# Mutating a nanobody against a RidA family protein

Target, a RidA family protein from Gammaproteobacteria: MNKIWSPSTVPAPAANYHQCALIPAGSTRLHIAGQLGIDNEGMVAESAEEQIVLAWTNLRGVLQANQMDMEDLISVRLYLVDRNDMSDYQAAKLRLPFDVGGLPTTLLFVQGLFDERWKVEIEAEAAKLI

Starting nanobody, numbered sequentially rather than by an antibody scheme: QVQLQESGGGLVQAGGSLRLSCAASGSTSSIRSSGWYRQAPGKEREFVAGIYRNGNTFYADSVKGRFTISRDNDTVYLQMNSLKPEDTAVYYCAAYGLTSRRSNTLTTYWGQGTQVTVSS

The two are predicted to dock like this:
């Protein structure tokens, strides 16, 4: 099982996340390209909240297609465009059937994503001892 | 299957405190997370604070350090300290629960709202 933790010998995390994931030798690793707030029909959701819920949902779908789930995540990079979307980000997390707090997470506000309608992109890494 | 009943709103002077309560009834074991939202006149509803069943909490930047969300069994509280006129809004409780094995999101249940008015 991956050990997700924050050492006391460095400054404490600035938010609700952990600073590292220690992965057992021999684990299968999965890199997950950026997931978007797009449905199966290719429609981009209108609000940031809905896009974030969809992006996390799509990420879980990729994990499950690889016989993994949210507990196997070891790293998340979350890209937002608009600082005003932080409230939507927090609201979206509450709507997920899993708690994404405490993961090793980098959250950035970037100048833009590939399509101007995209408000969020979530890339991740997972590992599981199979 | 979940009903939410809010209480604790009212009129308070700037700098004062209020404690909102949200009692859940019905299929409360299905609730995975709860939150507080607010809506001022002419503005969009905005997230205030949230709490997961495991105790993890989240806050909007505008209320960090002043508001505290907590839970005791099926009742969720919002302790609001150092209140400002811009905190004036209708506050809504939300609960998020499982109702379907096929859903990738929780079902959202809303309370009726409680008015908080902060006078200068």
């Amino acid at each position: 099982m991956n050990k997700i933790w924050s050492p006391s010998t460095v400054p404490a995390p600035a938010a609700n996340y952990h600073q590292c994931a220690l992965i057992p030798a021999g684990s299968t690793r999965l890199h997950i390209a950026g997931q978007l707030g797009i449905d199966n029909e290719g429609m981009v959701a209108e609000s940031a909240e809905e896009q974030i819920v969809l992006a996390w949902t799509n990420l879980r779908g990729v994990l499950q297609a690889n016989q993994m789930d949210m507990e196997d995540l070891i790293s998340v990079r979350l890209y937002l465009v608009d600082r005003n979307d932080m409230s939507d980000y927090q609201a979206a997390k509450l709507r997920l059937p899993f708690d994404v707090g405490g993961l090793p997470t980098t959250l950035l506000f970037v100048q833009g994503l590939f399509d101007e309608r995209w408000k969020v992109e979530i890339e991740a890494e997972a590992a599981k001892l199979i | 299957q979940v009903q939410l009943q809010e209480s604790g709103g009212g009129l308070v002077q700037a700098g004062g405190s209020l404690r909102l309560s949200c009692a859940a009834s019905g299929s409360t074991s299905s609730i995975r997370s709860s939150g507080w939202y607010r809506q001022a006149p002419g503005k969009e509803r905005e997230f205030v604070a949230g709490i997961y069943r495991n105790g993890n909490t989240f806050y909007a930047d505008s209320v960090k350090g002043r508001f505290t969300i907590s839970r005791d069994n099926d009742t969720v509280y919002l302790q609001m300290n150092s209140l400002k006129p811009e905190d004036t809004a209708v506050y809504y409780c939300a609960a998020y629960g499982l109702t379907s094995r096929r859903s990738n999101t929780l079902t959202t249940y809303w309370g009726q709202g409680t008015q908080v008015t902060v006078s200068s």

Nothing here was measured: all structures and effects on binding are model predictions.

## Candidate 1

The G35->F/Y96->I mutations severely compromise predicted affinity. In the starting nanobody, G35 in CDR1 grazes target L94, while Y96 in CDR3 packs against target L94 and R95. The variant has no reliable pose, so its contacts are unknown. A ring may not fit where glycine sat, or isoleucine may poorly replace tyrosine's flat face.

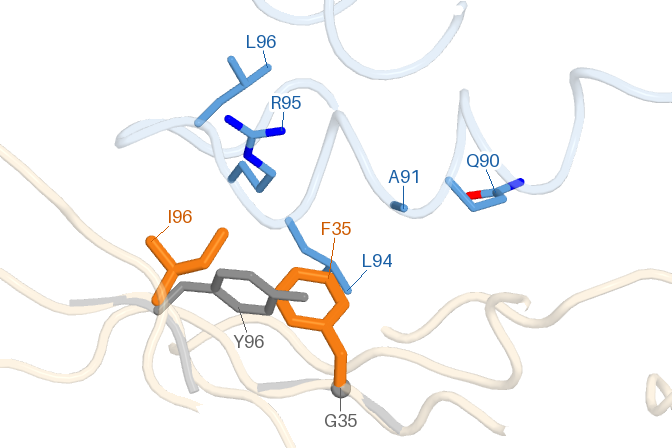
Y96->I and G35->F overlaid on the earlier pose near target L94 and R95, with old side chains gray, new ones orange and target residues blue. The close-ups each come from a single predicted structure, whose polar contacts are dashed; a bond that most other predictions lack is treated as absent in the text.

## Candidate 2

Here G35->N/G50->D/I51->V/F58->L is examined. Predicted binding is greatly diminished, and no convincing pose emerges. Binder positions 35, 50 and 51 all lie at the edge of target L94, and F58 in CDR2 rests on target Q90, K93 and L94. Putting polar or charged groups beside a leucine could be costly, but the four mutations can't be separated.

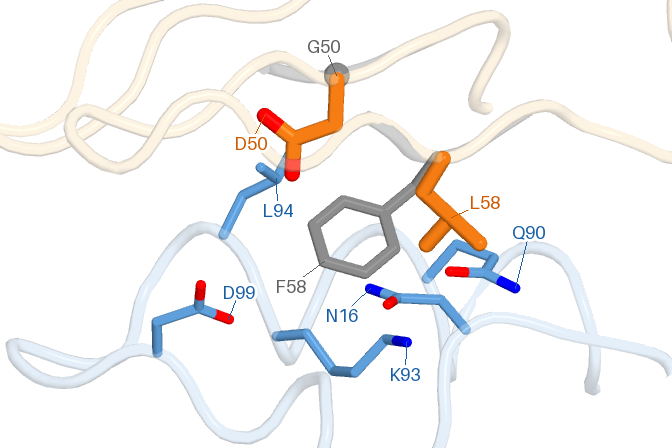
F58->L and G50->D overlaid on the earlier pose near target Q90, K93 and L94.

## Candidate 3

In simulations of the complex, the S33->N/F58->A variant is predicted to bind less favorably than the starting design. Binder S33 in CDR1 normally packs on target L94 and hydrogen-bonds to its backbone. Asparagine may be too long for that arrangement, and alanine offers little of F58's packing surface. Without a dependable pose, both explanations are tentative.

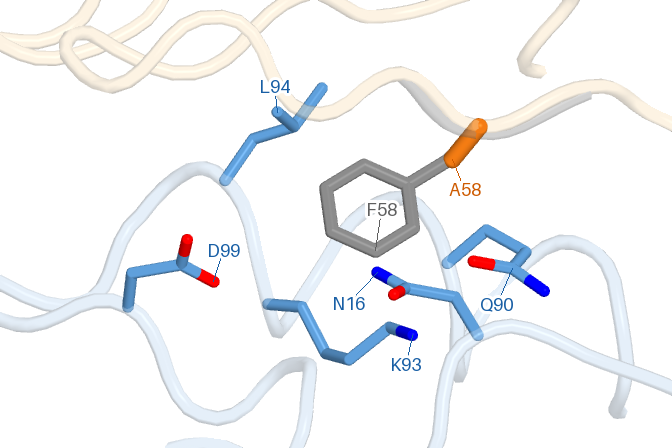
F58->A overlaid on the earlier pose near target Q90, K93 and L94.

## Candidate 4

When introduced into this binder, Y52->F/F58->L improves predicted binding. Y52 in CDR2 hydrogen-bonded to the backbone of target K93, L96 and F98. Phenylalanine gives up those bonds and the packing on target F98, but still contacts target K93, L94 and D99. Binder L58 keeps the same partners as F58.

The contacts don't explain the gain, though they suggest that nonpolar packing can suffice here without the hydroxyl. This becomes the best design so far, and both mutations carry forward.

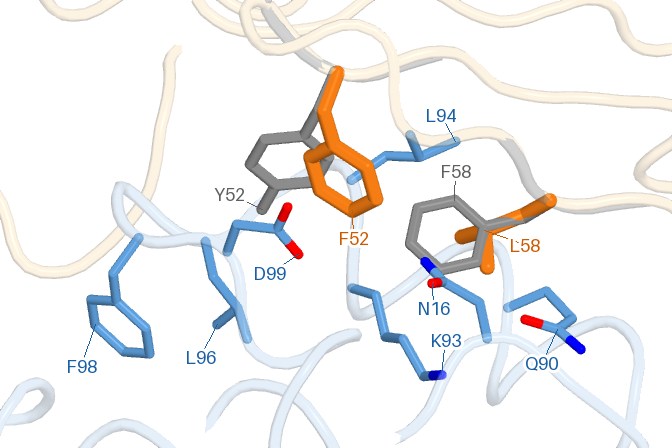
Y52->F and F58->L beside target Q90, K93, L94, L96, F98 and D99.

## Candidate 5

N56->V/L106->I seems to leave predicted affinity intact. In CDR2, valine gives up N56's hydrogen bond to target D99 and only brushes target N16. In CDR3, I106 still packs on target R95, L96 and P97, but loses L106's backbone hydrogen bond to R95.

Elsewhere, binder N54 lets go of target D99, and binder N104 and T105 leave target T57 and V53. In exchange, binder R32 bonds to the target L96 backbone, and both R32 and N104 pack on target P97. These shifts may cancel out. Candidate 4 remains the best design so far.

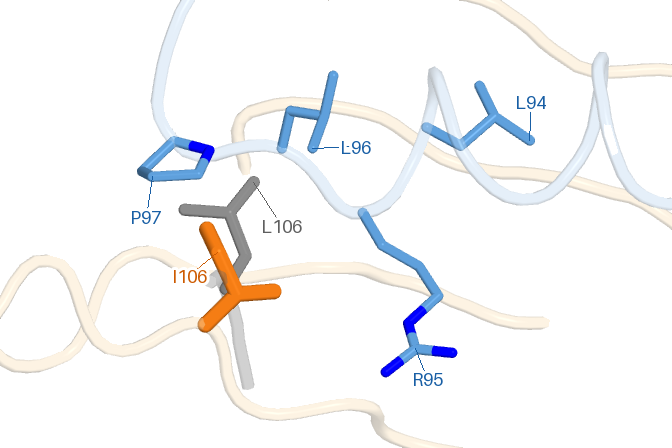
L106->I beside target R95, L96 and P97.

## Candidate 6

The S33->A/I51->V/L98->F/L106->R mutations compromise predicted affinity. Binder A33 still touches target L94 but has no hydroxyl to bond with its backbone, while V51 stays peripheral. Binder R106 trades L106's packing and backbone bond for a positive charge close to target R95, which is probably repulsive.

The ring at binder position 98 does add packing on target R95, L96 and P97, and binder R101 and N104 gain hydrogen bonds to target R60. These apparently fail to offset the losses, which also include binder T105's contact with target V53.

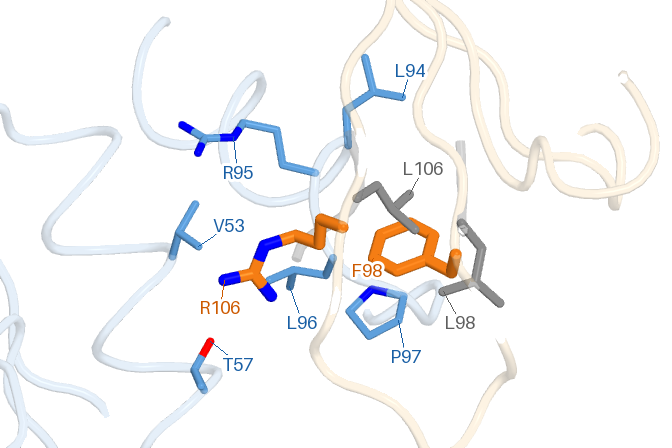
L106->R and L98->F near target R95, L96 and P97.

## Candidate 7

Here S33->D/S34->R/T57->R/L58->M is examined. Predicted binding is sharply diminished, with no trustworthy pose. Binder S33 and S34 both border target L94, so two charges would land beside a hydrophobic side chain, and aspartate can't normally donate a hydrogen bond as serine does. Binder T57 only skimmed target N16, and L58 packed on target Q90, K93 and L94. The charges near L94 are plausible culprits, though not isolated ones.

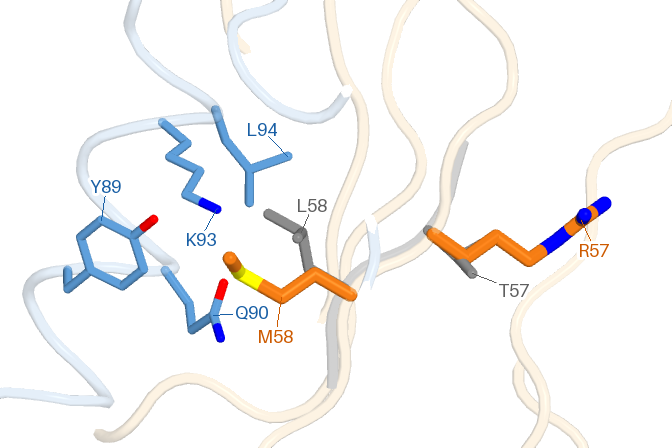
L58->M and T57->R overlaid on the earlier pose near target Q90, K93 and L94.

## Candidate 8

In simulations, the G35->L/Y96->K variant is predicted to bind far less favorably than the best design so far and finds no clear pose. Lysine replaces the ring that packed on target L94 and R95, potentially setting one positive charge against another. Binder G35 is also enlarged again beside target L94, where there may be little room.

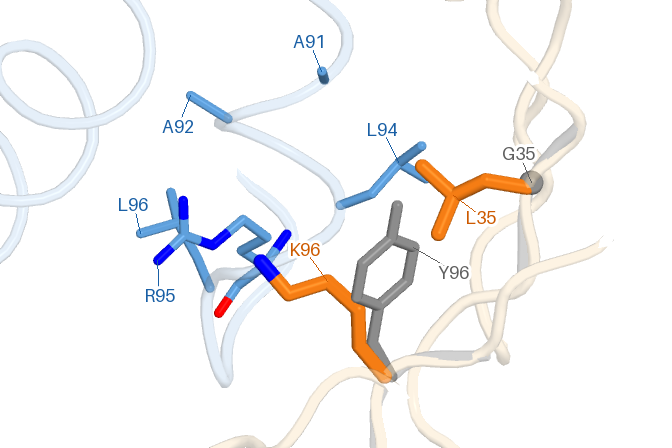
Y96->K and G35->L overlaid on the earlier pose near target L94 and R95.

## Candidate 9

When introduced together, G50->Y/L58->S/Y96->F/T105->Y greatly impairs predicted binding. No pose is reliable enough to read. Tyrosine at binder position 50 could crowd target L94, while serine at 58 removes most of the surface that met target Q90, K93 and L94. Binder T105, which touched target V53, also grows considerably. Y96->F is the mildest change chemically, but its effect is hidden among the others.

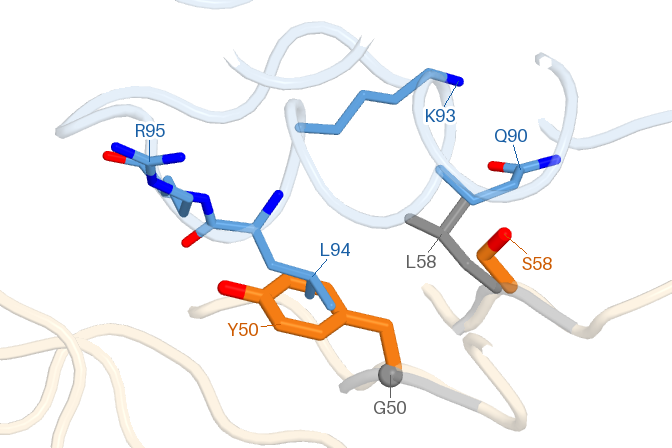
L58->S and G50->Y overlaid on the earlier pose near target Q90, K93 and L94.

## Candidate 10

S34->T/Y96->F seems to enhance predicted affinity. Binder T34 just grazes target L94, as serine did, and F96 packs on target L94 and R95, as tyrosine did. Both changes make this region a little more hydrophobic, which may suit the leucine, but the unchanged contacts don't establish a cause. Phenylalanine at 96 is evidently acceptable, despite appearing in candidate 9. Both mutations join the best design so far.

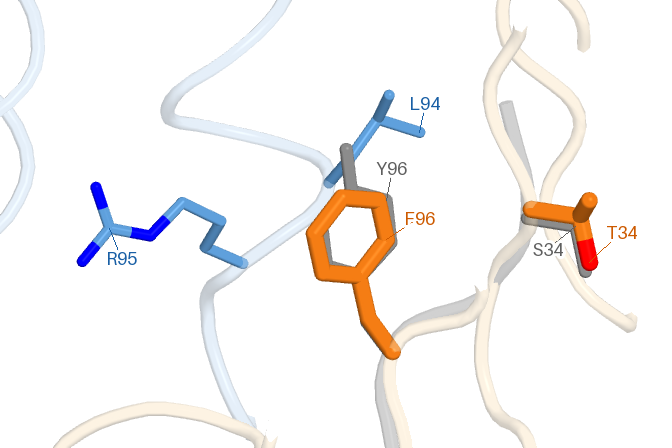
Y96->F and S34->T beside target L94 and R95.

## Candidate 11

The N56->V/L58->F/F96->Y/L106->I mutations badly compromise predicted affinity. The restored binder F58 touches only target Q90, losing K93 and L94, while Y96 keeps its partners and V56 stays marginal. Binder I106 retains target L96 and P97 but loses both packing and bonding to R95. Binder R32 gains contacts along target L96 to F98, while binder N104 and T105 lose target T57 and V53.

Since N56->V/L106->I was neutral in candidate 5, suspicion falls on the two reversions, although the background has changed too.

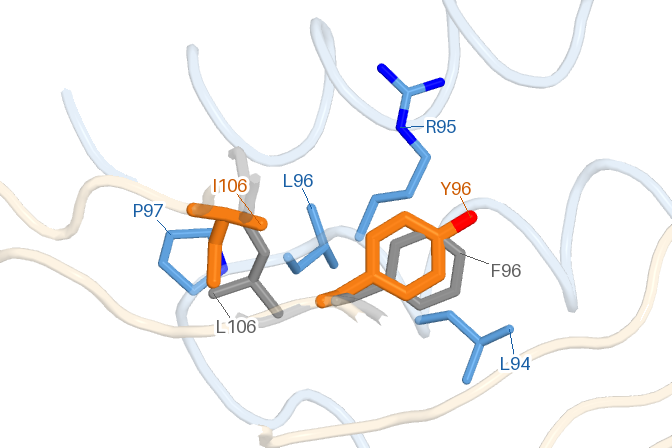
L106->I and F96->Y beside target L94, R95, L96 and P97.

## Candidate 12

Here N56->I/N104->D is examined. Predicted binding is diminished by it. Binder I56 only brushes target N16, as N56 does in the best design so far. In CDR3, D104 gives up N104's packing on target T57 and makes just glancing contact with target R60 and P97. Binder T105 also loses target V53, and binder L106 loses its backbone bond to target R95. The loop appears to surrender contacts without finding its new charge a firm partner.

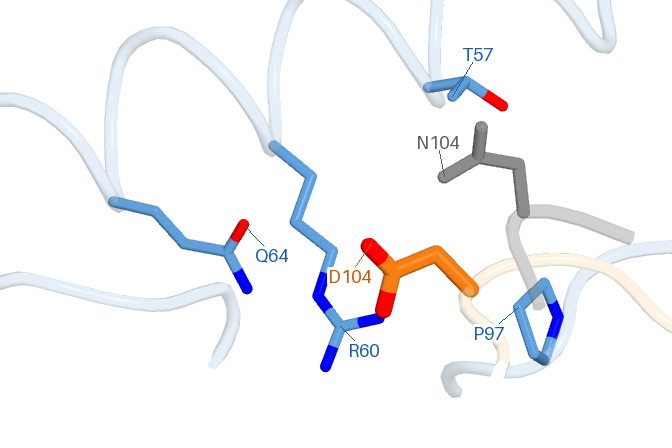
N104->D near target T57, R60 and P97.

## Candidate 13

In simulations, the G50->R/Y59->W/F96->L/L106->E variant is expected to bind much less favorably than the best design so far, with no credible pose. Arginine brings bulk and charge next to target L94, and leucine removes the ring that met target L94 and R95. Glutamate at binder position 106 might complement target R95, but seems a poor match for neighboring L96 and P97. Binder Y59 had only slight contact with target Q90. Several of these changes could contribute.

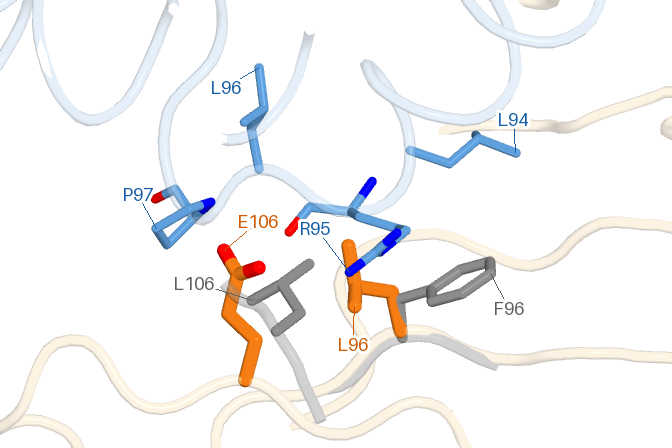
L106->E and F96->L overlaid on the earlier pose near target L94, R95, L96 and P97.

## Candidate 14

When introduced into this binder, S33->E/N104->M strongly impairs predicted binding, leaving the pose uncertain. Methionine replaces the binder asparagine that packed on target T57, and glutamate replaces the serine bonded to the target L94 backbone. Asparagine, alanine, aspartate and glutamate at position 33 have now all appeared in poorer designs. That suggests a small hydroxyl matters there, though it was never changed alone.

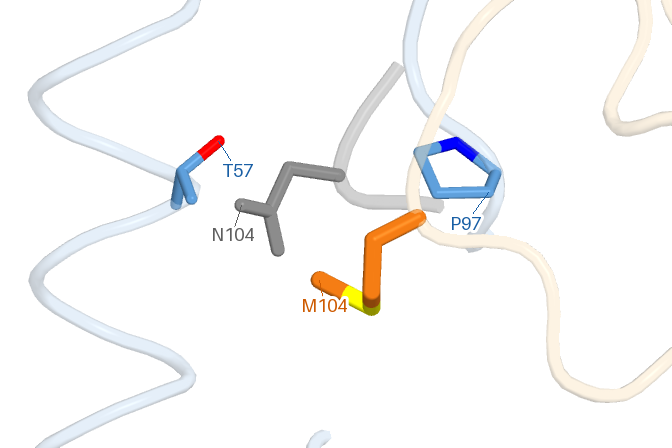
N104->M overlaid on the earlier pose near target T57 and P97.

## Candidate 15

Y59->W/F96->D seems to diminish predicted affinity drastically, and no dependable pose is found. Binder Y59 hardly touched target Q90, whereas F96 packed on target L94 and R95, making the aspartate the likelier problem. A negative charge near R95 probably can't replace a broad nonpolar face, although the tryptophan may hurt as well.

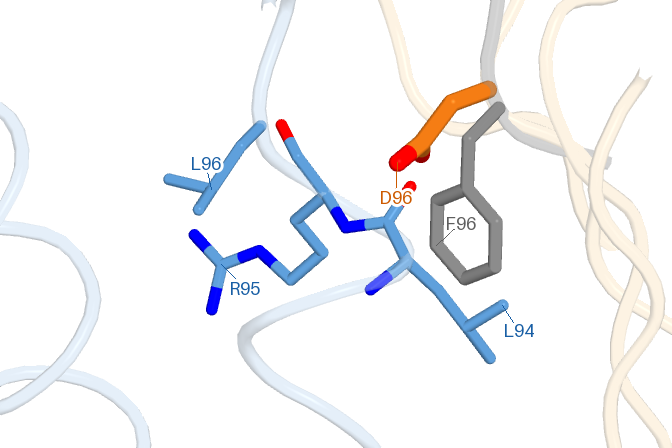
F96->D overlaid on the earlier pose near target L94, R95 and L96.

## Candidate 16

The N56->I/T57->A/N104->D/L106->I mutations boost predicted affinity. Binder D104 leaves target T57, forms a salt bridge with target R60 and packs on target P97. Binder I56 now packs on target N16, while position 57 has no lasting target contact before or after. Binder I106 keeps target L96 and P97 but releases R95, and binder T105 loses target V53. Binder R32 gains a bond to the target L96 backbone and packs on P97 and F98.

Candidate 12 had the same I56 and D104 and fared worse, so adding T57->A/L106->I makes the difference. R32 shifts similarly in every I106 variant, hinting that isoleucine repositions the interface and lets D104 reach R60. A role for A57 can't be excluded. All four mutations carry forward into the best design so far.

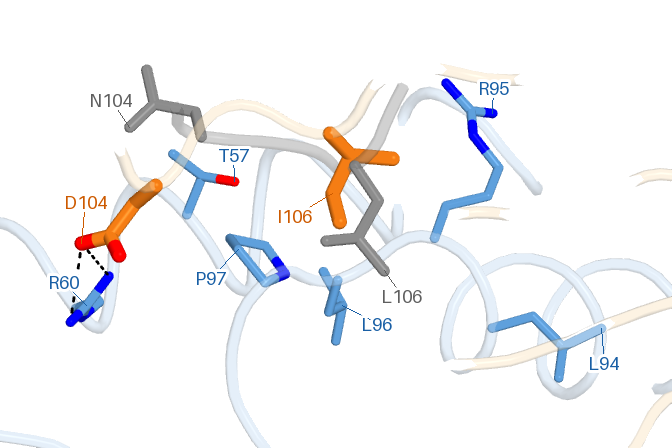
L106->I and N104->D beside target R60, R95, L96 and P97.

## Candidate 17

Here S103->P/T107->E is examined. Predicted binding is essentially unaffected. Neither CDR3 position has a persistent target contact before or after, which probably explains why a rigid proline and a new charge are tolerated. Neither mutation is kept.

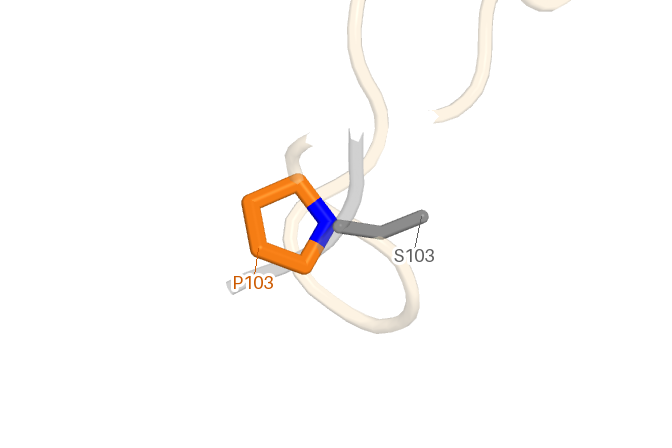
S103->P, with no target residue close enough to draw.

## Candidate 18

In simulations, the G97->A/S103->P variant is predicted to bind about as favorably as the best design so far. Both CDR3 positions again stay out of regular contact with the target. Any stiffening of the loop brings no evident benefit, and these mutations aren't kept either.

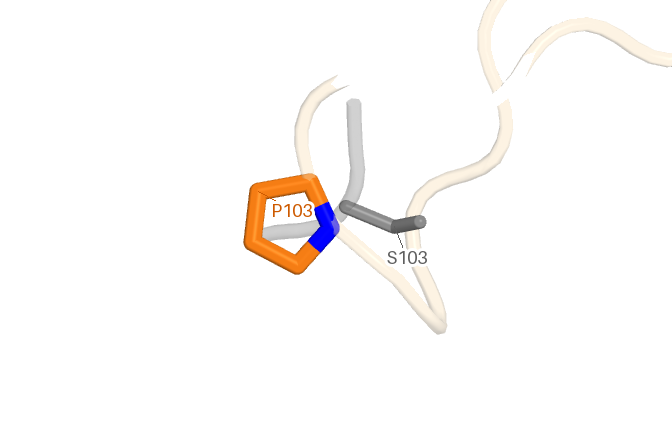
S103->P in this variant, with no target residue near enough to show.

## The resulting design

Candidate 16 is the best overall: QVQLQESGGGLVQAGGSLRLSCAASGSTSSIRSTGWYRQAPGKEREFVAGIFRNGIALYADSVKGRFTISRDNDTVYLQMNSLKPEDTAVYYCAAFGLTSRRSDTITTYWGQGTQVTVSS

It carries S34->T/Y52->F/N56->I/T57->A/F58->L/Y96->F/N104->D/L106->I. It is predicted to bind far better than the starting nanobody, with moderate confidence in the modelled interface.

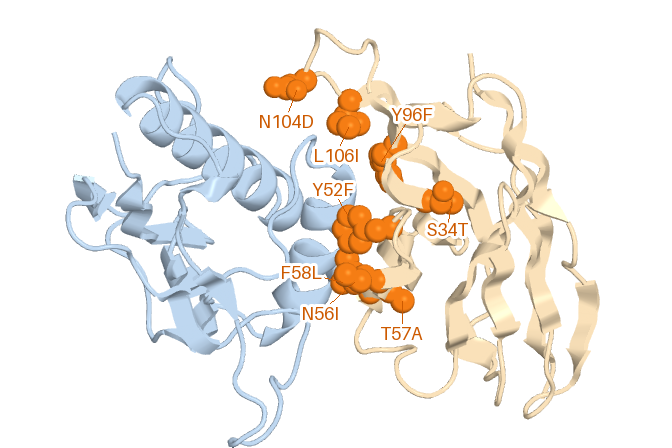
The final complex, with the target pale blue, the binder pale orange and the mutated side chains as orange spheres.

## What this target wants from a binder

The predictions favor a largely nonpolar surface around target L94 and its helix. Binder F52, L58 and F96 supply it together with framework F47, which packs on target S87, Q90, A91 and L94. They also favor keeping S33 for its hydrogen bond to the target L94 backbone.

On the following target loop, L96 to F98, the favored arrangement has binder R32 bonding to the backbone, with R32, L98 and I106 packing around target P97. At the edges, binder I56 meets target N16 and binder D104 pairs with target R60, but those two paid off only alongside A57 and I106.

The predictions argue against enlarging binder G35 or G50, replacing S33, losing the ring at 96, shrinking 58 to alanine or serine, and putting a charge at 106 or beside target L94. Every candidate combined mutations, so these are patterns rather than isolated effects.